# Side-chain changes in a minibinder against a GIY-YIG nuclease family protein

The target was a GIY-YIG nuclease family protein from Alteromonadaceae.

Target sequence: MVEKQWSIYMIENRLGMNYCGICTDLSRRFYEHASNSKRCAKALRGKGPLVLKYAAIVGDHSSALKLEYWFKKQSRTTKLKIIKGQLNLPSDPIKVEQSQLNELQQQIENKLMKGTSPDT

Starting binder sequence: NNEPVSEEEFLRLAMEMGRVGVAFMRGRESEEAFNRAANEILNAVEGDEDLFAKVEALAHALSEVPPETPQEEYEAWFREVLAQ

Here is the predicted structure of the unmutated complex.
């Protein structure tokens, strides 16, 4: 039995509001949100374009769940400091580098353009 | 036997993870019990990205259950999440 590795992530919608979630596959989960798929969170549905602002590798499911719960209880000011890198999450999970987030964002945006284009 | 998880078995495992997860978040169940329930469903859905996404959505829903929410209410919410 392979233990799953959980990540925490934060997405900004077109209104500048932030969404926090956890997942085992960041690329797949962000695509599901960004494509407005049936698996897109209700809070994000129809509110694209979405920007993946933050992600970090946490560990086991319980740790990720607790961290998500903790984050969602923080003030808007504290949430923004964490997203901007001015304050660390508790337990100091392994941040995904901004360059990796930017690459993932670009890959997903490219995928979305192909999905709407009739030329292929 | 590597047969894909049935819809009935998936729902059973997912609802169990949800119930154990709420108990864990309320301090009425151990971290080990929650991780065991969570790992059981994650293993059962391995290789099925659609079902994995549903497990992740349920995990998010767990983080949003208010402390005093009655069981009937959060279970109804979880079923709604899983039906998407």
């Amino acid at each position: 039995m392979v233990e799953k590795q959980w990540s925490i992530y934060m997405i900004e919608n077109r209104l500048g509001m932030n969404y926090c979630g956890i997942c085992t596959d960041l690329s797949r989960r962000f695509y599901e949100h960004a494509s407005n798929s049936k698996r897109c969170a209700k809070a994000l549905r129809g509110k694209g374009p979405l920007v993946l602002k933050y992600a970090a590798i946490v560990g086991d499911h319980s740790s990720a769940l607790k961290l998500e719960y903790w984050f969602k209880k923080q003030s808007r000011t504290t949430k923004l400091k964490i997203i901007k890198g001015q304050l660390n999450l508790p337990s100091d999970p392994i941040k995904v580098e901004q360059s990796q987030l930017n690459e993932l964002q670009q890959q997903i945006e490219n995928k979305l353009m192909k999905g709407t284009s009739p030329d292929t | 036997n590597n047969e894909p998880v049935s819809e009935e078995e998936f729902l059973r495992l997912a609802m169990e993870m949800g119930r154990v997860g709420v108990a864990f978040m309320r301090g009425r169940e151990s971290e080990e019990a929650f991780n065991r329930a969570a790992n059981e469903i994650l293993n059962a859905v391995e290789g099925d990205e659609d079902l994995f996404a549903k497990v992740e959505a349920l995990a998010h829903a767990l983080s949003e259950v208010p402390p005093e929410t009655p069981q009937e209410e959060y279970e109804a919410w979880f079923r709604e999440v899983l039906a998407q």

All structures, and all gains, losses and neutral effects, were computed rather than measured.

## Trial 1: Aspartate in place of Asn43

For the variant with aspartate in place of the binder's Asn43, predicted affinity held steady. Both side chains rested against target Met1 from helix 2, so the added charge apparently offered nothing. The starting design remained the parent sequence.

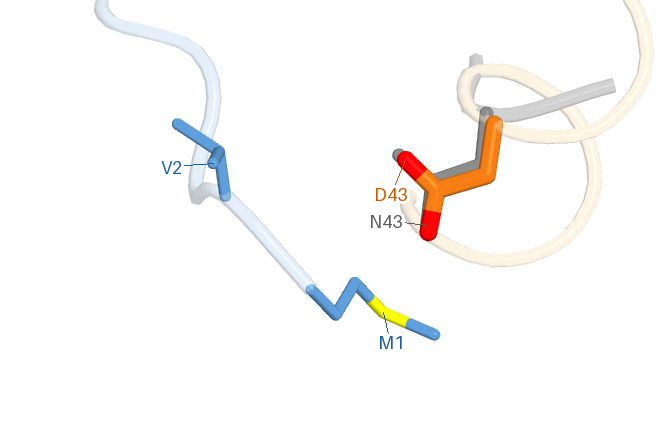
Aspartate (orange) in place of Asn43 (gray), with target Met1 and Val2 (blue). Dashes in these pictures mark polar contacts in a single prediction; the text follows the consensus of the predictions, so the two can differ.

## Trial 2: Leucine in place of Ala53

With leucine in place of Ala53 in helix 3, the modelled complex seemed just as tightly bound. Leucine reached target Arg28 and Glu32 as well as Arg39, but binder Ala59 lost contact with target Ile22, perhaps offsetting this. Alanine stayed.

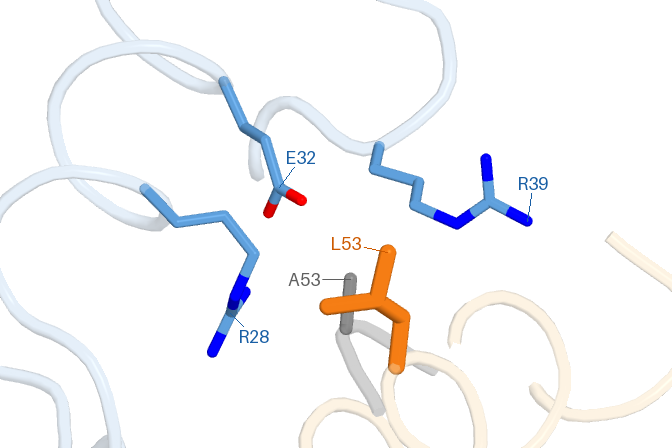
Leucine in place of Ala53, with target Arg28, Glu32 and Arg39.

## Trial 3: Leucine in place of Asn43

Predicted affinity with leucine in place of Asn43 stood level with that of the parent sequence. Leucine made no stable contact, suggesting that packing against target Met1 mattered little. Asparagine was retained.

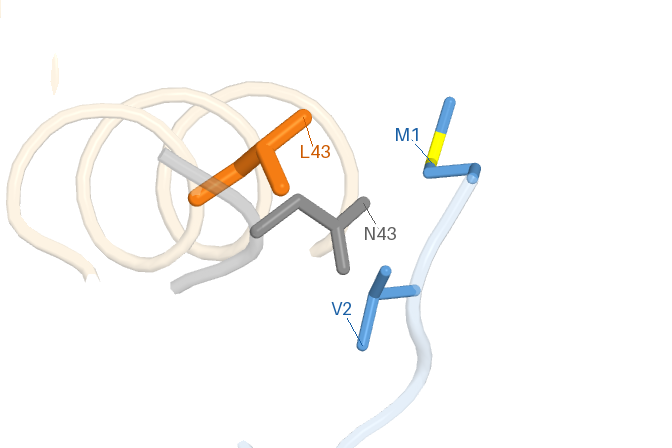
Leucine in place of Asn43, with target Met1 and Val2.

## Trial 4: Phenylalanine in place of Leu62

For phenylalanine in place of Leu62 in helix 3, computed affinity declined. Leucine had lain against target Leu65, where an aromatic ring may have been too bulky. The variant could not be placed reliably and was dropped.

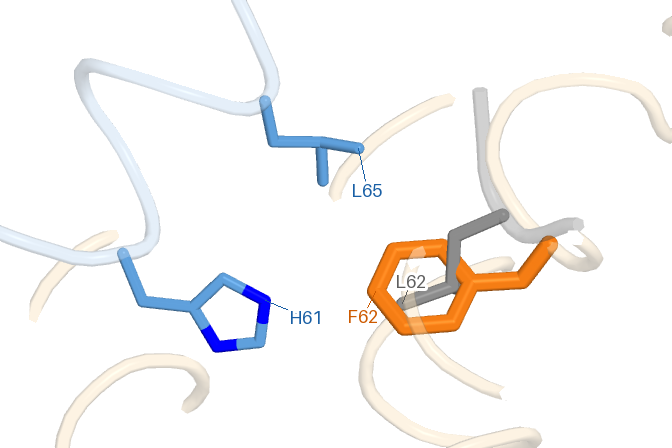
Phenylalanine in place of Leu62, with target His61 and Leu65.

## Trial 5: Histidine in place of Asn39

With histidine in place of Asn39 in helix 2, the predicted complex seemed as tightly bound as before. A hydrogen bond to target Glu3 disappeared at no evident cost, possibly because water could satisfy both partners. The change was not kept.

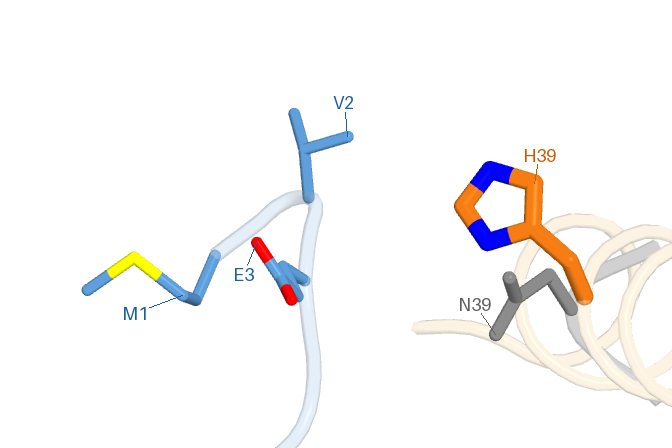
Histidine in place of Asn39, with target Met1, Val2 and Glu3.

## Trial 6: Glutamine in place of Glu56

Expected affinity with glutamine in place of Glu56 stood below that of the parent sequence. From helix 3, glutamate had packed against target Trp6 and Cys23, hydrogen-bonded to Thr24 and formed a salt bridge with Arg28. Glutamine is similar in shape but neutral, so charge probably mattered, although the variant's position on the target was uncertain. Glutamate stayed.

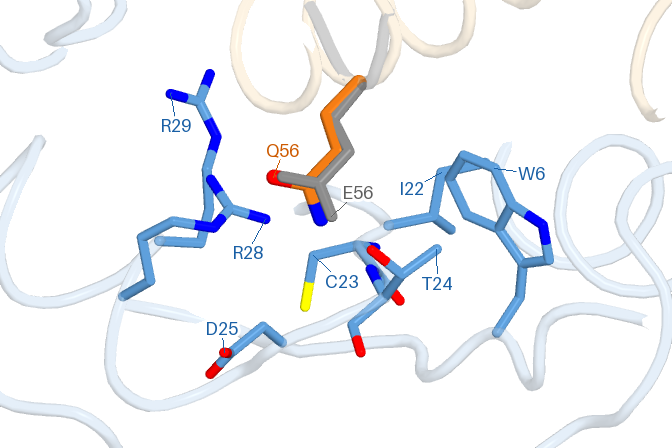
Glutamine in place of Glu56, overlaid on the parent's pose, with target residues including Trp6, Thr24 and Arg28.

## Trial 7: Alanine in place of Glu31

For alanine in place of Glu31 in helix 2, predicted affinity improved. Glutamate had hydrogen-bonded to target Ser62 but sat near the like-charged Asp60, whereas alanine only grazed Ser62. A long polar side chain may have cost more here than its hydrogen bond repaid. Ala31 joined the parent sequence.

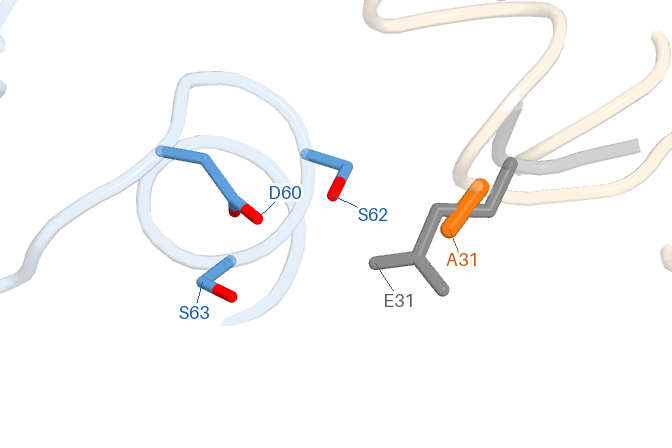
Alanine in place of Glu31, with target Asp60, Ser62 and Ser63.

## Trial 8: Tryptophan in place of Glu46

With tryptophan in place of Glu46, the modelled complex seemed more loosely bound. This loop glutamate had only brushed target Val2, and the variant gave no dependable binding geometry, so the contacts left the decline unexplained. The change was discarded.

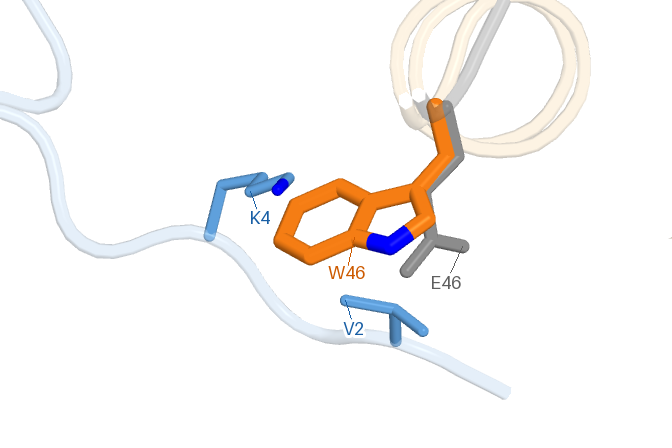
Tryptophan in place of Glu46, overlaid on the parent's pose, with target Val2 and Lys4.

## Trial 9: Leucine in place of Glu49

Computed affinity with leucine in place of Glu49 in helix 3 stood above that of the parent sequence. Glutamate had lightly touched target Arg39, and leucine skimmed both Arg28 and Arg39. The benefit may have been indirect, since binder Glu56 gained a salt bridge to target Arg29 while losing a hydrogen bond to Thr24. Leu49 was carried forward.

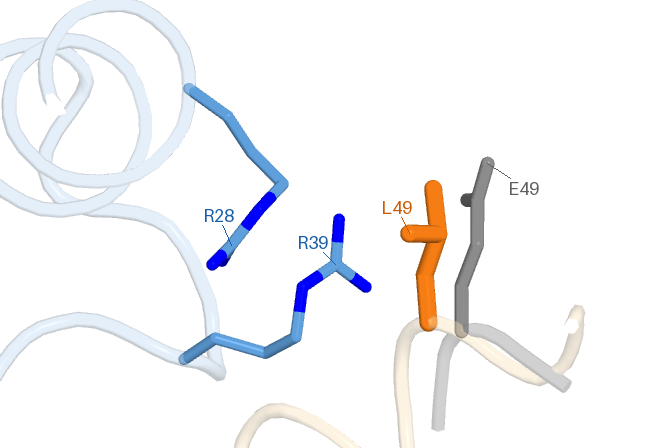
Leucine in place of Glu49, with target Arg28 and Arg39.

## Trial 10: Isoleucine in place of Leu62

For isoleucine in place of Leu62, predicted affinity declined. Contact with target Leu65 became marginal, and binder Ser63 stopped packing against target Glu68. Isoleucine branches nearer the backbone, which may have fitted poorly among these neighbours. Leucine stayed.

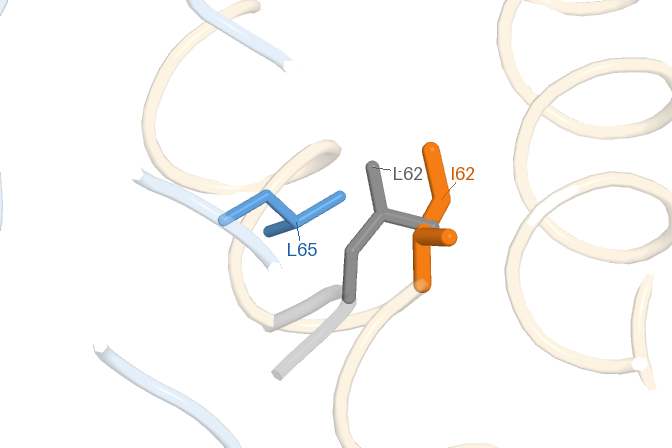
Isoleucine in place of Leu62, with target Leu65.

## Trial 11: Leucine in place of Met25

With leucine in place of Met25 in helix 1, the modelled complex seemed more tightly bound. Methionine had covered target Leu65, Lys66 and Tyr69, while leucine held only Leu65 and Tyr69. Being less flexible, it may have given up less freedom on settling into this hydrophobic patch. Leu25 was adopted.

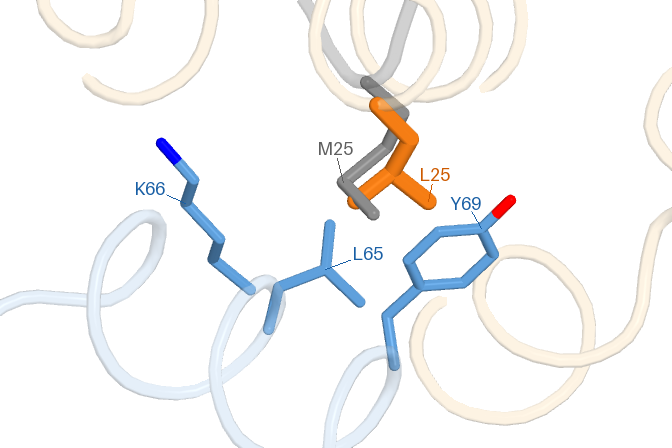
Leucine in place of Met25, with target Leu65, Lys66 and Tyr69.

## Trial 12: Serine in place of both Phe24 and Asn35

Predicted affinity with serine in place of both Phe24 and Asn35 stood far below that of the parent sequence. Phe24 in helix 1 had pressed against target Ser62 and Lys66, and Asn35 in helix 2 had hydrogen-bonded to target Asp60 and Ser62. Serine may have been too small for either role, but the effects could not be separated and no reliable arrangement emerged. Both changes were dropped.

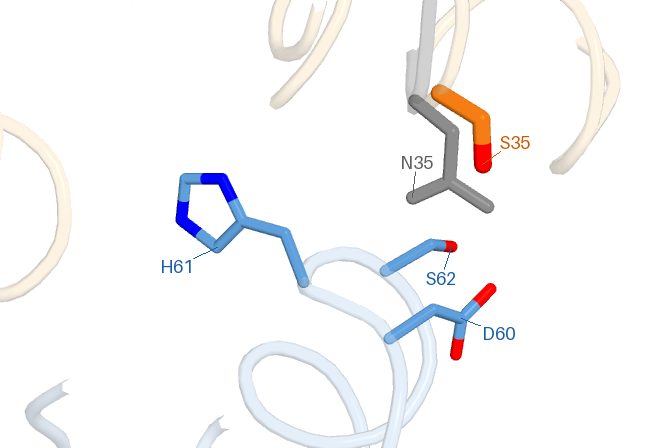
Serine in place of Asn35, with target Asp60, His61 and Ser62.

## Trial 13: Glutamine in place of Ala31

For glutamine in place of Ala31, computed affinity declined sharply. Glutamine made only glancing contact with target Asp60 and Ser62. Since both it and glutamate fared worse than alanine, small size probably mattered here beyond the removal of charge. Alanine remained.

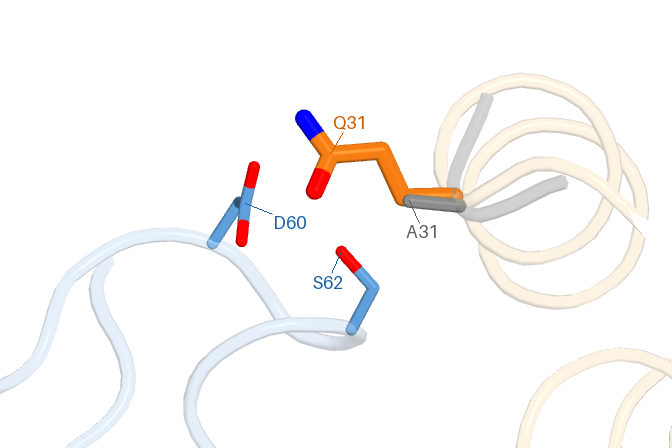
Glutamine in place of Ala31, with target Asp60 and Ser62.

## Trial 14: Isoleucine in place of Leu62

With isoleucine in place of Leu62, the predicted complex this time seemed more tightly bound. Isoleucine now preserved the packing against target Leu65. The only difference from trial 10 was binder Leu25, which also touched target Leu65, so the two side chains may have fitted around it together. Ile62 entered the parent sequence.

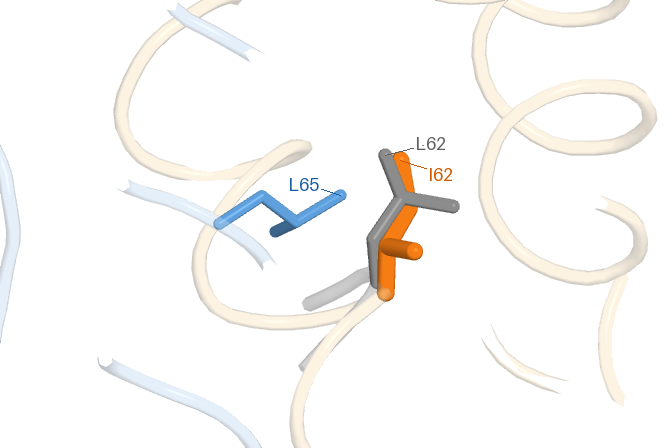
Isoleucine in place of Leu62, with target Leu65.

## Trial 15: Glutamine in place of Phe52, valine in place of His60

Expected affinity with glutamine in place of Phe52 and valine in place of His60, both in helix 3, stood below that of the parent sequence. Glutamine traded packing against target Thr24 and Arg28 for a hydrogen bond to Thr24. Valine lost histidine's hydrogen bonds to target Tyr19, Cys20, Glu68 and Lys72. That loss was a plausible cause, though neither change was tried alone. Neither was kept.

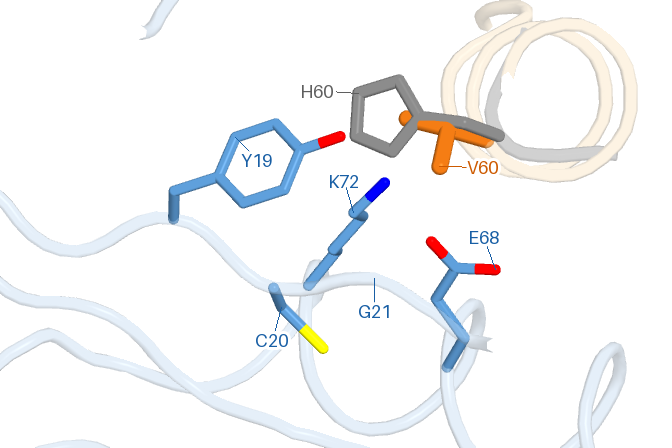
Valine in place of His60, with target Tyr19, Cys20, Gly21, Glu68 and Lys72.

## Trial 16: Proline in place of Leu49, aspartate in place of Glu56

For proline in place of Leu49 with aspartate in place of Glu56, predicted affinity fell steeply. The shorter aspartate lost the salt bridges to target Arg28 and Arg29 and the packing against Trp6 and Cys23. Proline only brushed target Arg39 and may have disturbed helix 3, where Phe52 also lost its packing. Either change could have been responsible, and both were discarded.

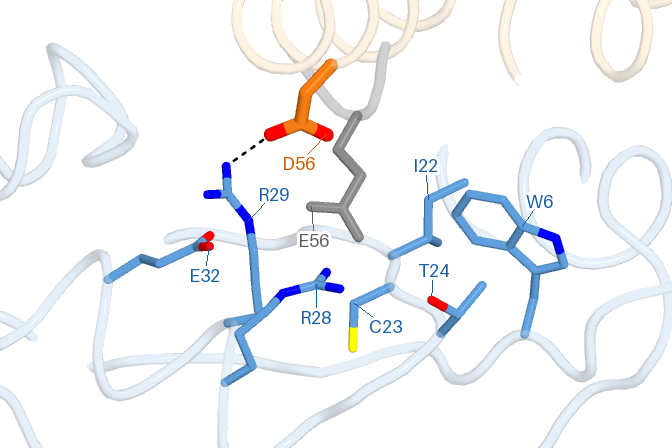
Aspartate in place of Glu56, with target residues including Trp6, Cys23, Arg28 and Arg29.

## Trial 17: Alanine in place of Phe34

With alanine in place of Phe34 in helix 2, the modelled complex seemed just as tightly bound. Packing against target His61, Ser62 and Leu65 largely vanished. Perhaps in compensation, binder Asn35 gained a hydrogen bond to the backbone of target His61, and binder Glu56 one to target Thr24. The parent sequence was unchanged.

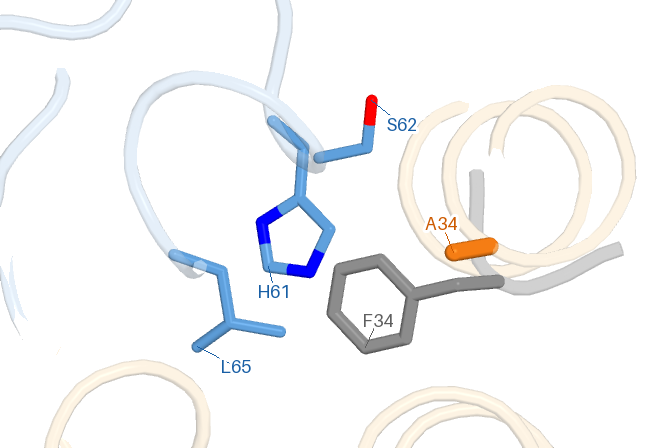
Alanine in place of Phe34, with target His61, Ser62 and Leu65.

## Trial 18: Alanine in place of Phe34, threonine in place of Phe52

Predicted affinity with alanine in place of Phe34 and threonine in place of Phe52 stood far above that of the parent sequence. Alanine scarcely reached target His61 and Ser62, and threonine only skimmed target Thr24 and Arg28. However, binder Asn35 again bonded to the backbone of target His61, while binder Asn39 packed against target Glu3 and bonded to the backbone of Lys4.

Alanine alone had been neutral, so threonine made the difference, though it may have needed alanine alongside it. Removing both rings perhaps let the helices settle more favorably. Both changes were kept.

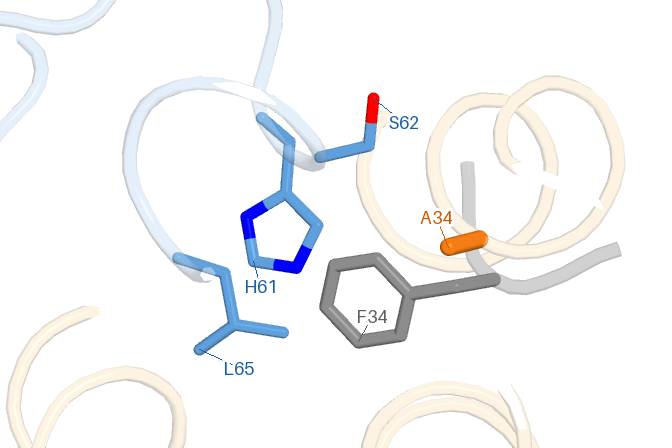
Alanine in place of Phe34, with target His61, Ser62 and Leu65.

## The final design

The best design came from trial 18 and carried Leu25, Ala31, Ala34, Leu49, Thr52 and Ile62. Its interface was modelled with confidence, and its predicted affinity stood far above that of the starting design.

Final binder sequence: NNEPVSEEEFLRLAMEMGRVGVAFLRGRESAEAANRAANEILNAVEGDLDLTAKVEALAHAISEVPPETPQEEYEAWFREVLAQ

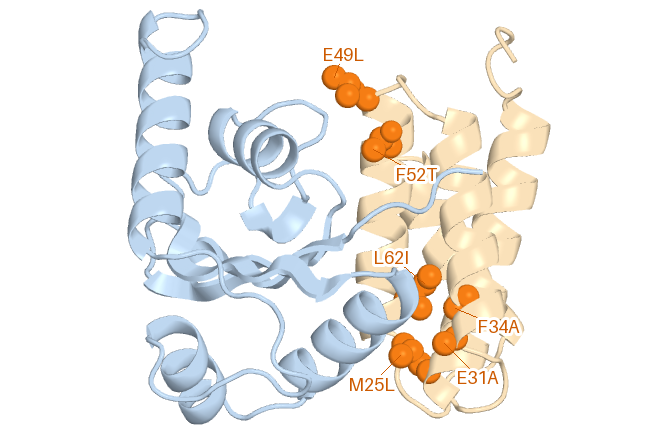
The final complex, with the target pale blue, the binder pale orange and the changed side chains as orange spheres.

## What this target wants from a binder

The predictions favored polar anchors on binder helix 3. Glu56 supplied the charge and reach to meet target Arg28 and Arg29, and binder His60 hydrogen-bonded to target Cys20, Glu68 and Lys72. On helix 2, Asn35 bonded to the target stretch from Asp60 to Ser62. Hydrophobic binder residues Phe24, Leu25 and Ile62 covered the patch around target Leu65, Lys66 and Tyr69, with isoleucine favored only once Leu25 was present. The case for the binder's Phe24, Asn35 and His60 rested on contacts and paired changes alone.

Elsewhere on the binder, the predictions favored alanine at 31, leucine over glutamate at 49, and the small pair Ala34 and Thr52, while the changes tried at 39, 43 and 53 made little difference. They argued against long polar side chains at 31, tryptophan at 46, phenylalanine at 62 and loss of the charge at 56, and against aspartate at 56 combined with proline at 49.